# Side-chain chemistry at a nanobody interface with a bacterial acetyltransferase

A protein surface that mixes aromatic, aliphatic and charged groups sets a binder two tasks at once: covering the nonpolar side chains, and giving the polar ones partners to replace the water they lose. The site studied here, on a bacterial GNAT family N-acetyltransferase, is such a mixture, spread over several strands and neighbouring loops. The binder is a nanobody, which can draw on its three CDR loops and the framework supporting them. Every structure and binding effect below is a computational prediction, and none has been measured.

Target sequence: MVENFQSLSAFERDMAEHGYEYWFVMADGEDGQPQVVGYTGGHEEPETNRFFISKIYLLAQHRGRGFARQVVEFYDRLCRERGLGAMYLTVNKHNELGVRAYKGTGFAVIDAVETDIGEGFIMDDYVMERPAGLRA

Starting nanobody: QVQLQESGGGLVQAGGSLRLSCAVSGINSSTLDLYWYRQAPGKQRELVAIIMDDGITYYADSAKGRFTISRDNTKNTVYLQMDNLKPEDTAVYYCNAVLKDFEYWGQGTQVTVSS

Folding the sequences together gives this model.
Amino acid sequence: MVENFQSLSAFERDMAEHGYEYWFVMADGEDGQPQVVGYTGGHEEPETNRFFISKIYLLAQHRGRGFARQVVEFYDRLCRERGLGAMYLTVNKHNELGVRAYKGTGFAVIDAVETDIGEGFIMDDYVMERPAGLRA
Amino acid sequence: QVQLQESGGGLVQAGGSLRLSCAVSGINSSTLDLYWYRQAPGKQRELVAIIMDDGITYYADSAKGRFTISRDNTKNTVYLQMDNLKPEDTAVYYCNAVLKDFEYWGQGTQVTVSS
């Protein structure tokens, strides 16, 4: 169970200027002390009334513990609190487990994109979207 | 092929300093979130520091105030400046890079702090 999300308060000024927000994903460790198990972030997209999730990263030793679903639930609350109609992300089309996991939480593929990220490396992604307030 | 190559490890006396480097090849380091992890003998690998692609940094409690992560995109290299080193900092230090679904690891560099 994800206990709490912590916002990176040192970045609030940059978030206002660039619109990005980041959170650490925190869970209780074996000793009962909070520990970082991942991080996530993104920005609002006012033009389409959505939240773009730019980063979801769970530390390797903490994957497969249900934390990804809790991150999606966090964004659902955020969208509802802010009046945003949906959230969306991109995921590599060859990450079949990731695509299946997002579909299981209510995301659907709505597009595909290719992005050249330098030195001939091409990102070939699905765009996946989830409406806010969806009960999965 | 994306590769990460750590360097700068070695033996240092307690109270001393080292600067670790992680050279990135095969991709612009400016597109990556970069991490330093460490693993001491008999212990699990632990996060030390993060530098995100937009320059935002995070430090584990054990590193705050003593370690500084930085990036030089003109050299495609990330650094970990380690000051006031303690025997507890003895570990293999690993560079790790993340781009969305892709994750890359270096081979590690040994840091040994003698008392």

Residues are numbered sequentially along each chain, without an antibody numbering scheme. Each mutant is built on the best design so far and compared with it.

## The flanks of CDR1 and CDR3

The mutant I27L+D101V is predicted to impair binding. In the starting design, Ile27 of CDR1 rests against target Phe121, while Asp101 of CDR3 hydrogen bonds to the backbone of target Asn92 and touches Asn95. The mutant has no reliable modelled pose. Valine cannot make a side-chain hydrogen bond, and leucine shifts a branch point, but the two effects cannot be separated.

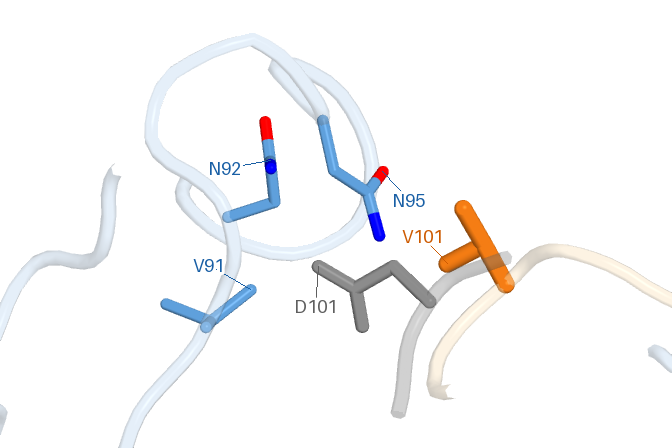
D101V beside target Val91, Asn92 and Asn95, with the old side chain gray, the new one orange and target residues blue, as in all the close-ups. Each close-up shows one of several predicted models, with close polar atoms joined by dashes; only those that persist from model to model count as bonds in the text.

Binding is predicted to improve with S30R+V98I. Position 30 in CDR1 makes no lasting contact as either serine or arginine, and position 98 in CDR3 lies against target Tyr57 as both valine and isoleucine. These unchanged contacts do not explain the gain or assign it to either replacement. Both are carried forward.

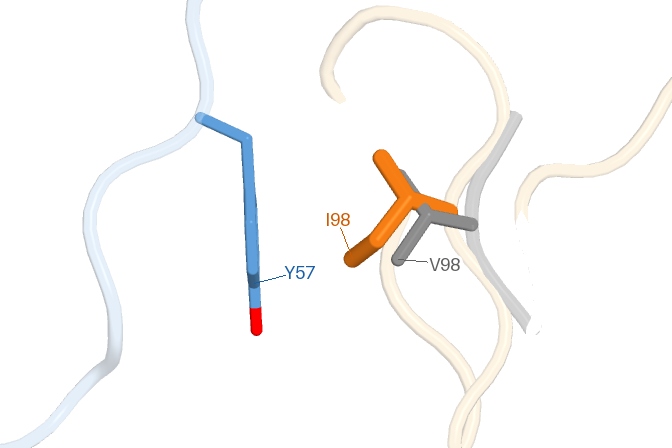
V98I beside target Tyr57.

G26P, in CDR1, is predicted to impair binding. Gly26 only grazes target Glu119, whereas proline settles against target Phe121. The added contact evidently does not pay for the change, perhaps because the loop depends on backbone angles that glycine adopts most easily.

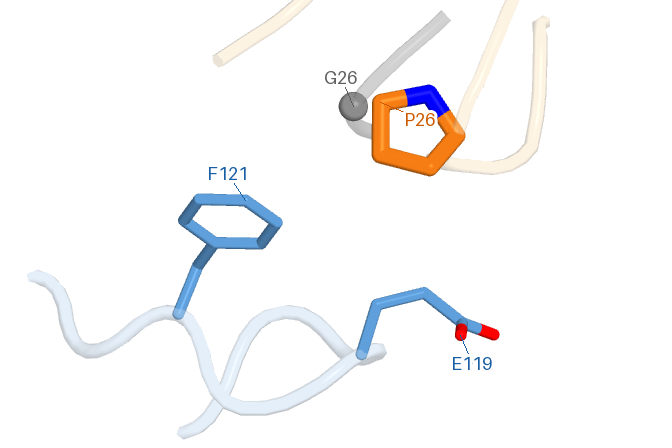
G26P with target Glu119 and Phe121.

Predicted binding also suffers with E103Q. Glu103 of CDR3 forms a salt bridge with target Arg63, and with glutamine the complex can no longer be modelled with confidence. Since the amide keeps nearly the same size and shape, the negative charge is probably what matters.

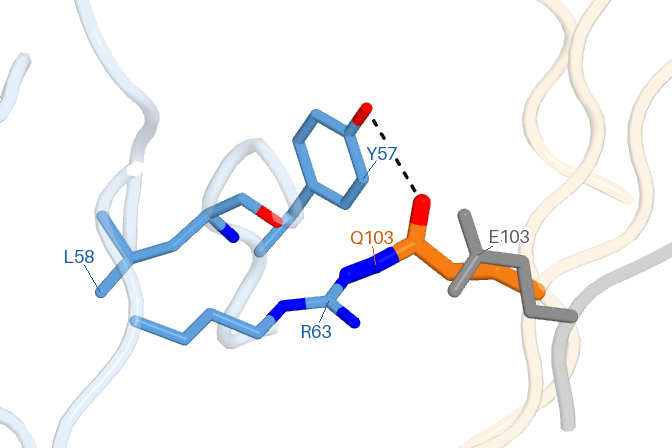
E103Q near target Tyr57, Leu58 and Arg63.

## The middle of CDR3 and the CDR2 surface

F102Y is predicted to improve binding greatly. Phe102 of CDR3 sits among target Asn92, Phe121 and Met123. Tyrosine preserves that packing and adds a hydrogen bond to target Asp125, whose carboxylate is a good acceptor for a phenolic hydroxyl. Nearby, binder Asp101 gains contact with target Val91, while binder Lys100 gives up its hydrogen bond to Thr90 and its contact with Met123. Framework Tyr37 also reaches the backbone of target Ala60. The mutant becomes the best design so far.

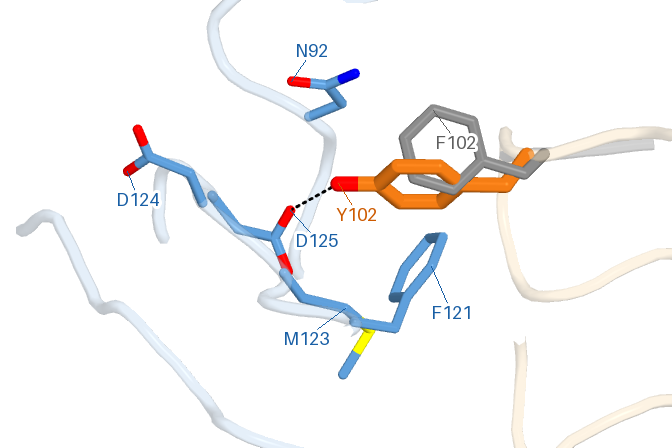
F102Y among target Asn92, Phe121, Met123, Asp124 and Asp125.

With Y102G, the model predicts a severe impairment of binding. Glycine removes both the ring that lies against target Asn92, Phe121 and Met123 and the group that bonds to Asp125, and no dependable pose emerges. Added flexibility in CDR3 may compound the loss.

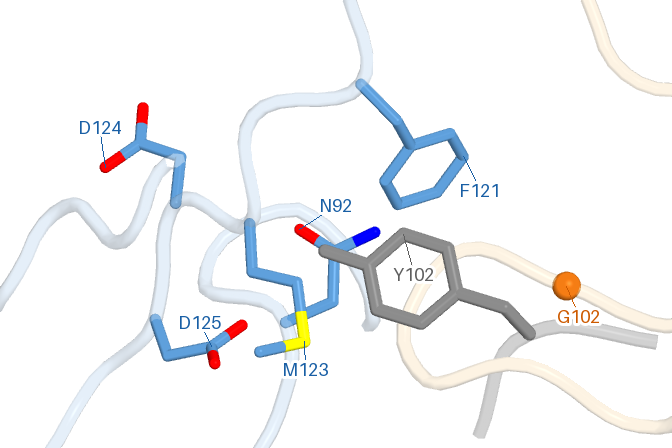
Y102G laid onto the earlier design's pose, with target Asn92, Phe121, Met123, Asp124 and Asp125.

The pair G26K+D53Y is predicted to impair binding strongly. Gly26 of CDR1 only skims target Glu119 and Phe121, while Asp53 of CDR2 forms a salt bridge with target Lys55. The mutant's position on the target is uncertain. Losing the charge pair and constraining the CDR1 backbone are both plausible causes, and this mutant cannot distinguish them.

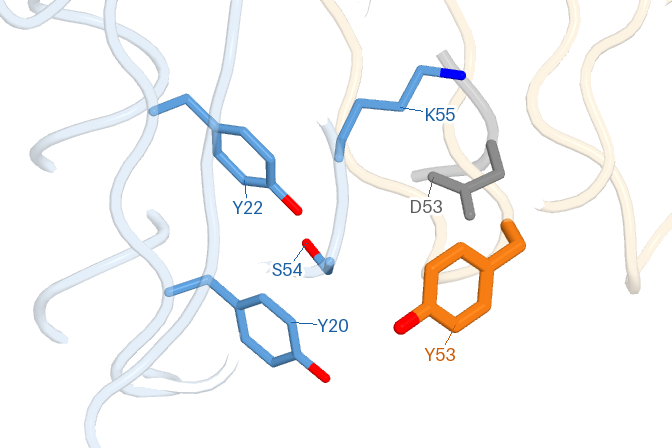
D53Y near target Tyr20, Tyr22, Ser54 and Lys55.

Y102L brings a large predicted impairment of binding. Leucine still touches target Met123, but loses the tyrosine's contacts with Asn92 and Phe121 and its hydrogen bond to Asp125. Binder Val2 and Ile27 also part from target Phe121, and new contacts, including a restored hydrogen bond from binder Lys100 to target Thr90, do not compensate. Hydrophobicity alone seems insufficient at this position.

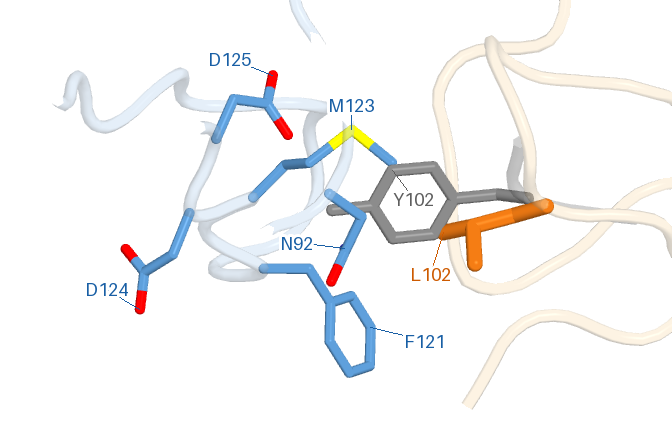
Y102L among target Asn92, Phe121, Met123, Asp124 and Asp125.

Y102R, too, is predicted to impair binding substantially. Arginine could in principle pair with target Asp125, yet the model finds no convincing arrangement of the complex. A flexible, charged side chain is probably a poor substitute for a rigid ring next to target Phe121 and Met123.

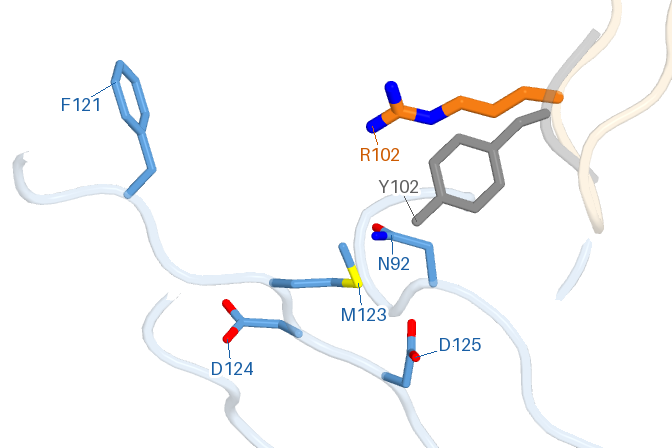
Y102R with target Asn92, Phe121, Met123, Asp124 and Asp125.

One position earlier, D101Y is predicted to impair binding severely. Binder Asp101 fits against target Val91, Asn92 and Asn95, hydrogen bonding to the Asn92 backbone and to Asn95. With tyrosine, the pose is unresolved. The much larger side chain presumably cannot reproduce the close polar contacts of a short carboxylate.

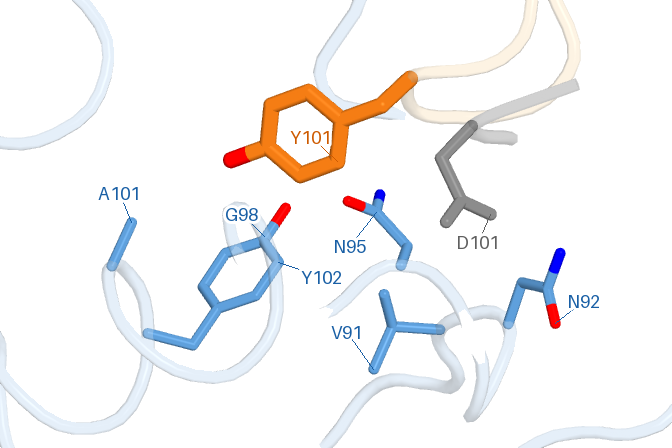
D101Y laid onto the earlier design's pose, with target Val91, Asn92, Asn95, Gly98, Ala101 and Tyr102.

For L99D+K100Y, the predicted impairment of binding is again large. In CDR3, Leu99 covers target Met123, and Lys100 lies along target Thr90, pairs with Asp125 and bonds through its backbone to Tyr57. No trustworthy pose remains. The replacements put a charge beside a nonpolar residue and remove a salt bridge, and either could be responsible.

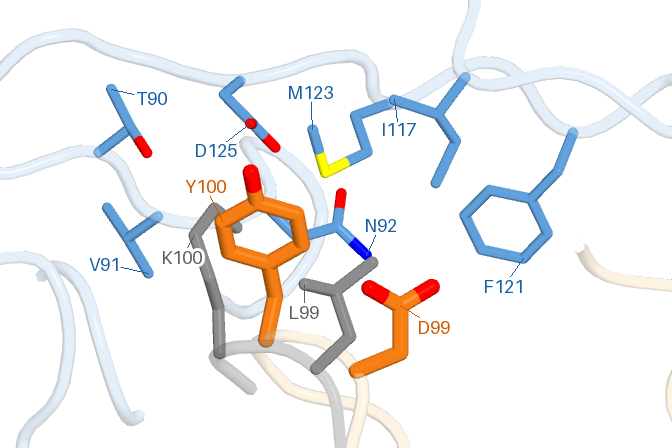
L99D+K100Y laid onto the earlier design's pose, with target Thr90, Val91, Asn92, Ile117, Phe121, Met123 and Asp125.

In CDR2, D54G+Y58A is predicted to impair binding markedly. Binder Asp54 only brushes target Tyr22, whereas binder Tyr58 lies against target Phe24 and Val36. The mutant cannot be placed with confidence. Uncovering that hydrophobic patch looks the likelier cause, although the new glycine may also loosen the loop.

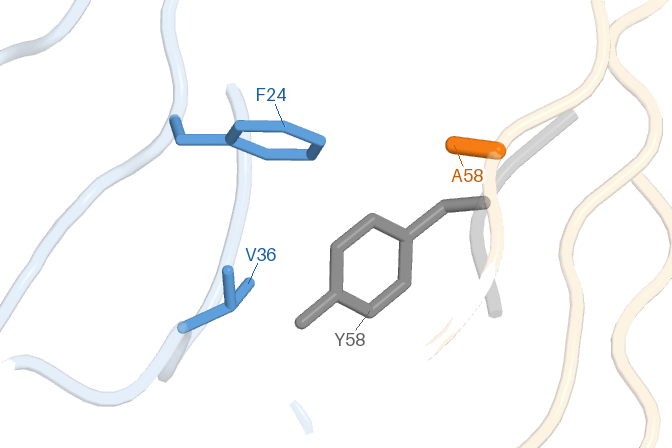
Y58A opposite target Phe24 and Val36.

D101G is predicted to impair binding heavily. Without the aspartate that engages target Val91, Asn92 and Asn95, the model again fails to settle on a pose. Glycine adds no bulk, so crowding cannot be the common explanation at binder position 101. What glycine, tyrosine and the earlier valine all lack is the carboxylate.

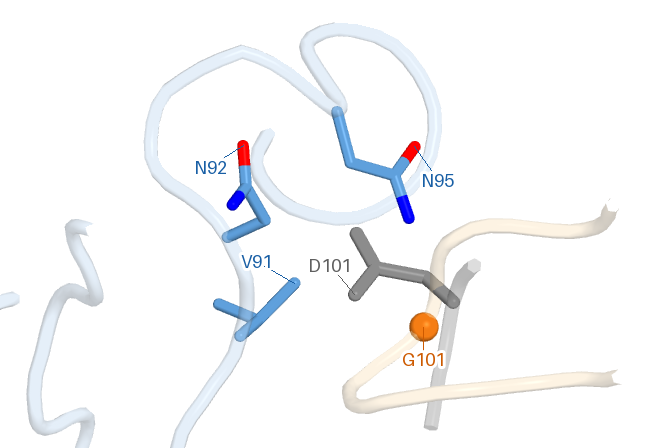
D101G beside target Val91, Asn92 and Asn95.

## CDR1 and the base of CDR3

The replacement G26S in CDR1 is predicted to impair binding. Serine still grazes target Glu119 but no longer reaches Phe121. Binder Val2 loses contact with target Phe121, binder Thr31 leaves target Ile117, and binder Asp54 approaches the like charge of target Asp14. Every mutant that replaces Gly26 fares worse, which suggests that glycine serves the shape of the loop more than any direct contact.

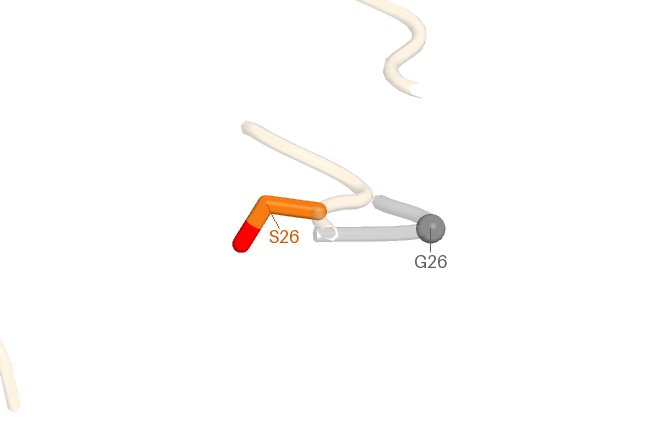
G26S with the old binder laid onto the new pose, where no target residue is close enough to be drawn.

I98N is predicted to improve binding. Asparagine, like isoleucine, rests against target Tyr57, but the surrounding contacts shift. Binder Tyr35 now lies against that ring, framework Tyr37 hydrogen bonds to it, and framework Gln44 meets target Gln61. In exchange, Tyr57 loses its contacts with binder Asp33 and the backbone of binder Lys100. The unbranched beta carbon and polar end of asparagine may let the neighbouring residues fit better around this tyrosine. The replacement joins the best design so far.

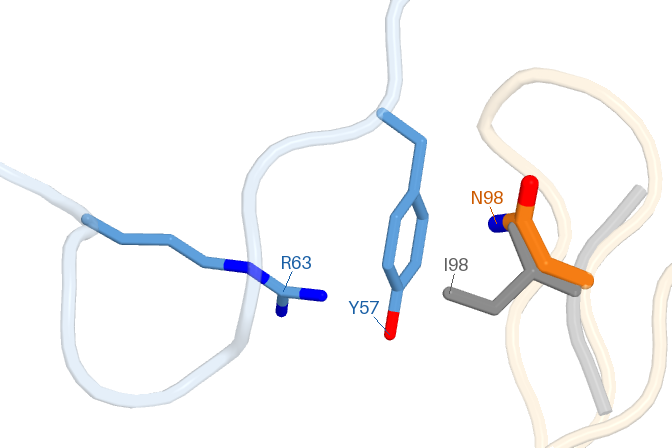
I98N near target Tyr57 and Arg63.

T31L is predicted to leave binding essentially unchanged. Threonine and leucine at this CDR1 position both touch target Ile117. Binder Met52 and Tyr104 gain contacts with target Phe11 and Phe121, respectively, but binder Asn28 leaves target Glu119 and binder Asp54 nears target Asp14. These changes may roughly cancel, and Thr31 is retained.

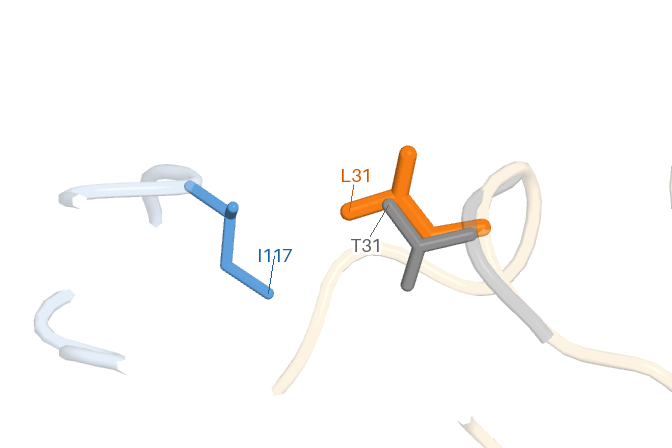
T31L beside target Ile117.

## CDR3 beside target Asp125

The reversion Y102F is predicted to impair binding sharply. Binder Tyr102 now hydrogen bonds to the backbone of target Asp124 as well as to Asp125. Phenylalanine keeps its contacts with target Asn92 and Met123, but loses these bonds and its hold on Phe121. As the two residues differ only by a hydroxyl, that group probably anchors the ring. Binder Lys100 regains its hydrogen bond to target Thr90, showing again that a restored bond need not mean a better design.

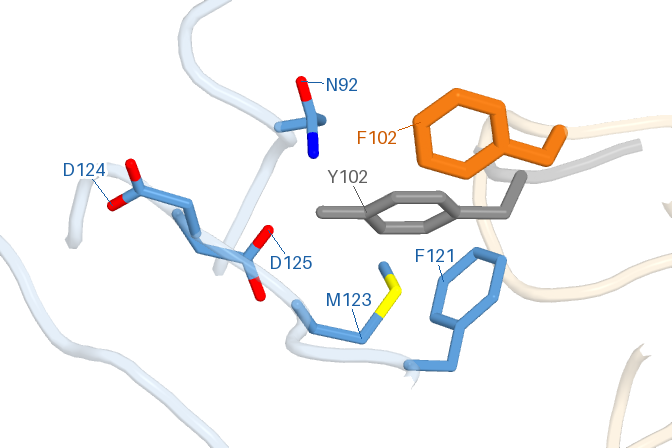
Y102F among target Asn92, Phe121, Met123, Asp124 and Asp125.

On its own, K100Y is predicted to impair binding greatly. Binder Lys100 runs along target Thr90 and forms a salt bridge with Asp125, and the tyrosine mutant yields no credible pose. Lost charge, added bulk or both may be responsible. This replacement could by itself account for the earlier result with L99D+K100Y, leaving the role of binder Leu99 unsettled.

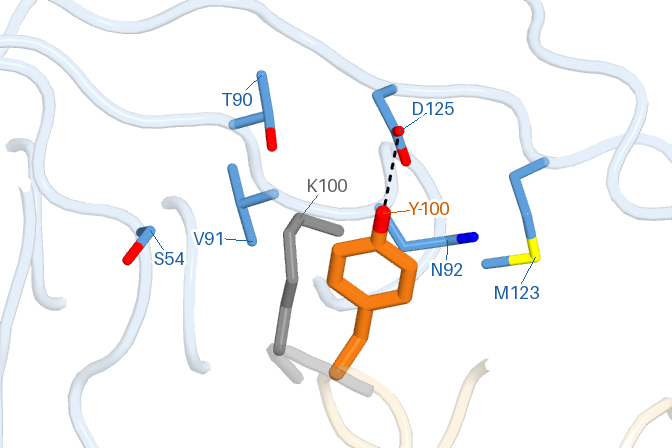
K100Y near target Ser54, Thr90, Val91, Asn92, Met123 and Asp125.

## The assembled interface

The best design overall carries S30R, V98N and F102Y relative to the start, with position 98 having passed through isoleucine. Its predicted binding is greatly improved over that of the starting nanobody, and its interface is modelled with confidence.

Final nanobody: QVQLQESGGGLVQAGGSLRLSCAVSGINSRTLDLYWYRQAPGKQRELVAIIMDDGITYYADSAKGRFTISRDNTKNTVYLQMDNLKPEDTAVYYCNANLKDYEYWGQGTQVTVSS

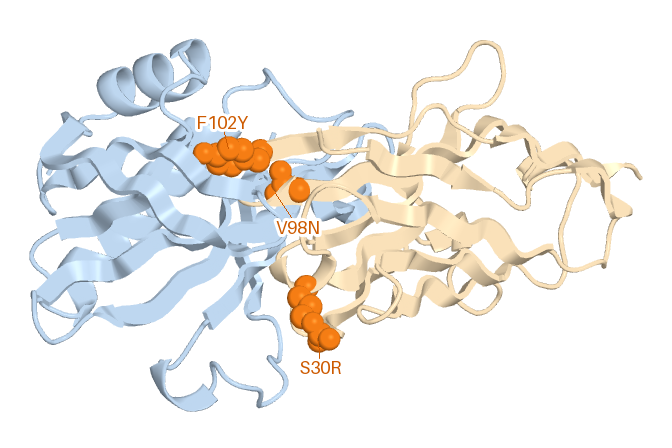
The whole final complex, with the target pale blue, the binder pale orange and the side chains that differ from the start shown as orange spheres.

## What the target wants from a binder

The predictions favor an interface centred on binder positions 100 to 103 of CDR3. Position 102 calls for tyrosine, with its ring against target Asn92, Phe121 and Met123 and hydrogen bonds to Asp125 and the Asp124 backbone. Around it, the preferred residues are lysine at 100 to pair with target Asp125, a compact aspartate at 101 for target Asn92 and Asn95, and glutamate at 103 for target Arg63.

Elsewhere, the models prefer asparagine to isoleucine at binder position 98, beside target Tyr57, and glycine at 26. Position 31 accepts threonine or leucine. Binder Asp53 against target Lys55, and binder Tyr58 against target Phe24 and Val36, seem worth keeping, though each is changed only as part of a pair. The same limitation applies to binder Ile27, Arg30 and Leu99.

The predictions argue against removing the charges of CDR3, placing tyrosine at 100 or 101, replacing Gly26, or exchanging binder Tyr102 for a residue that supplies only part of its chemistry.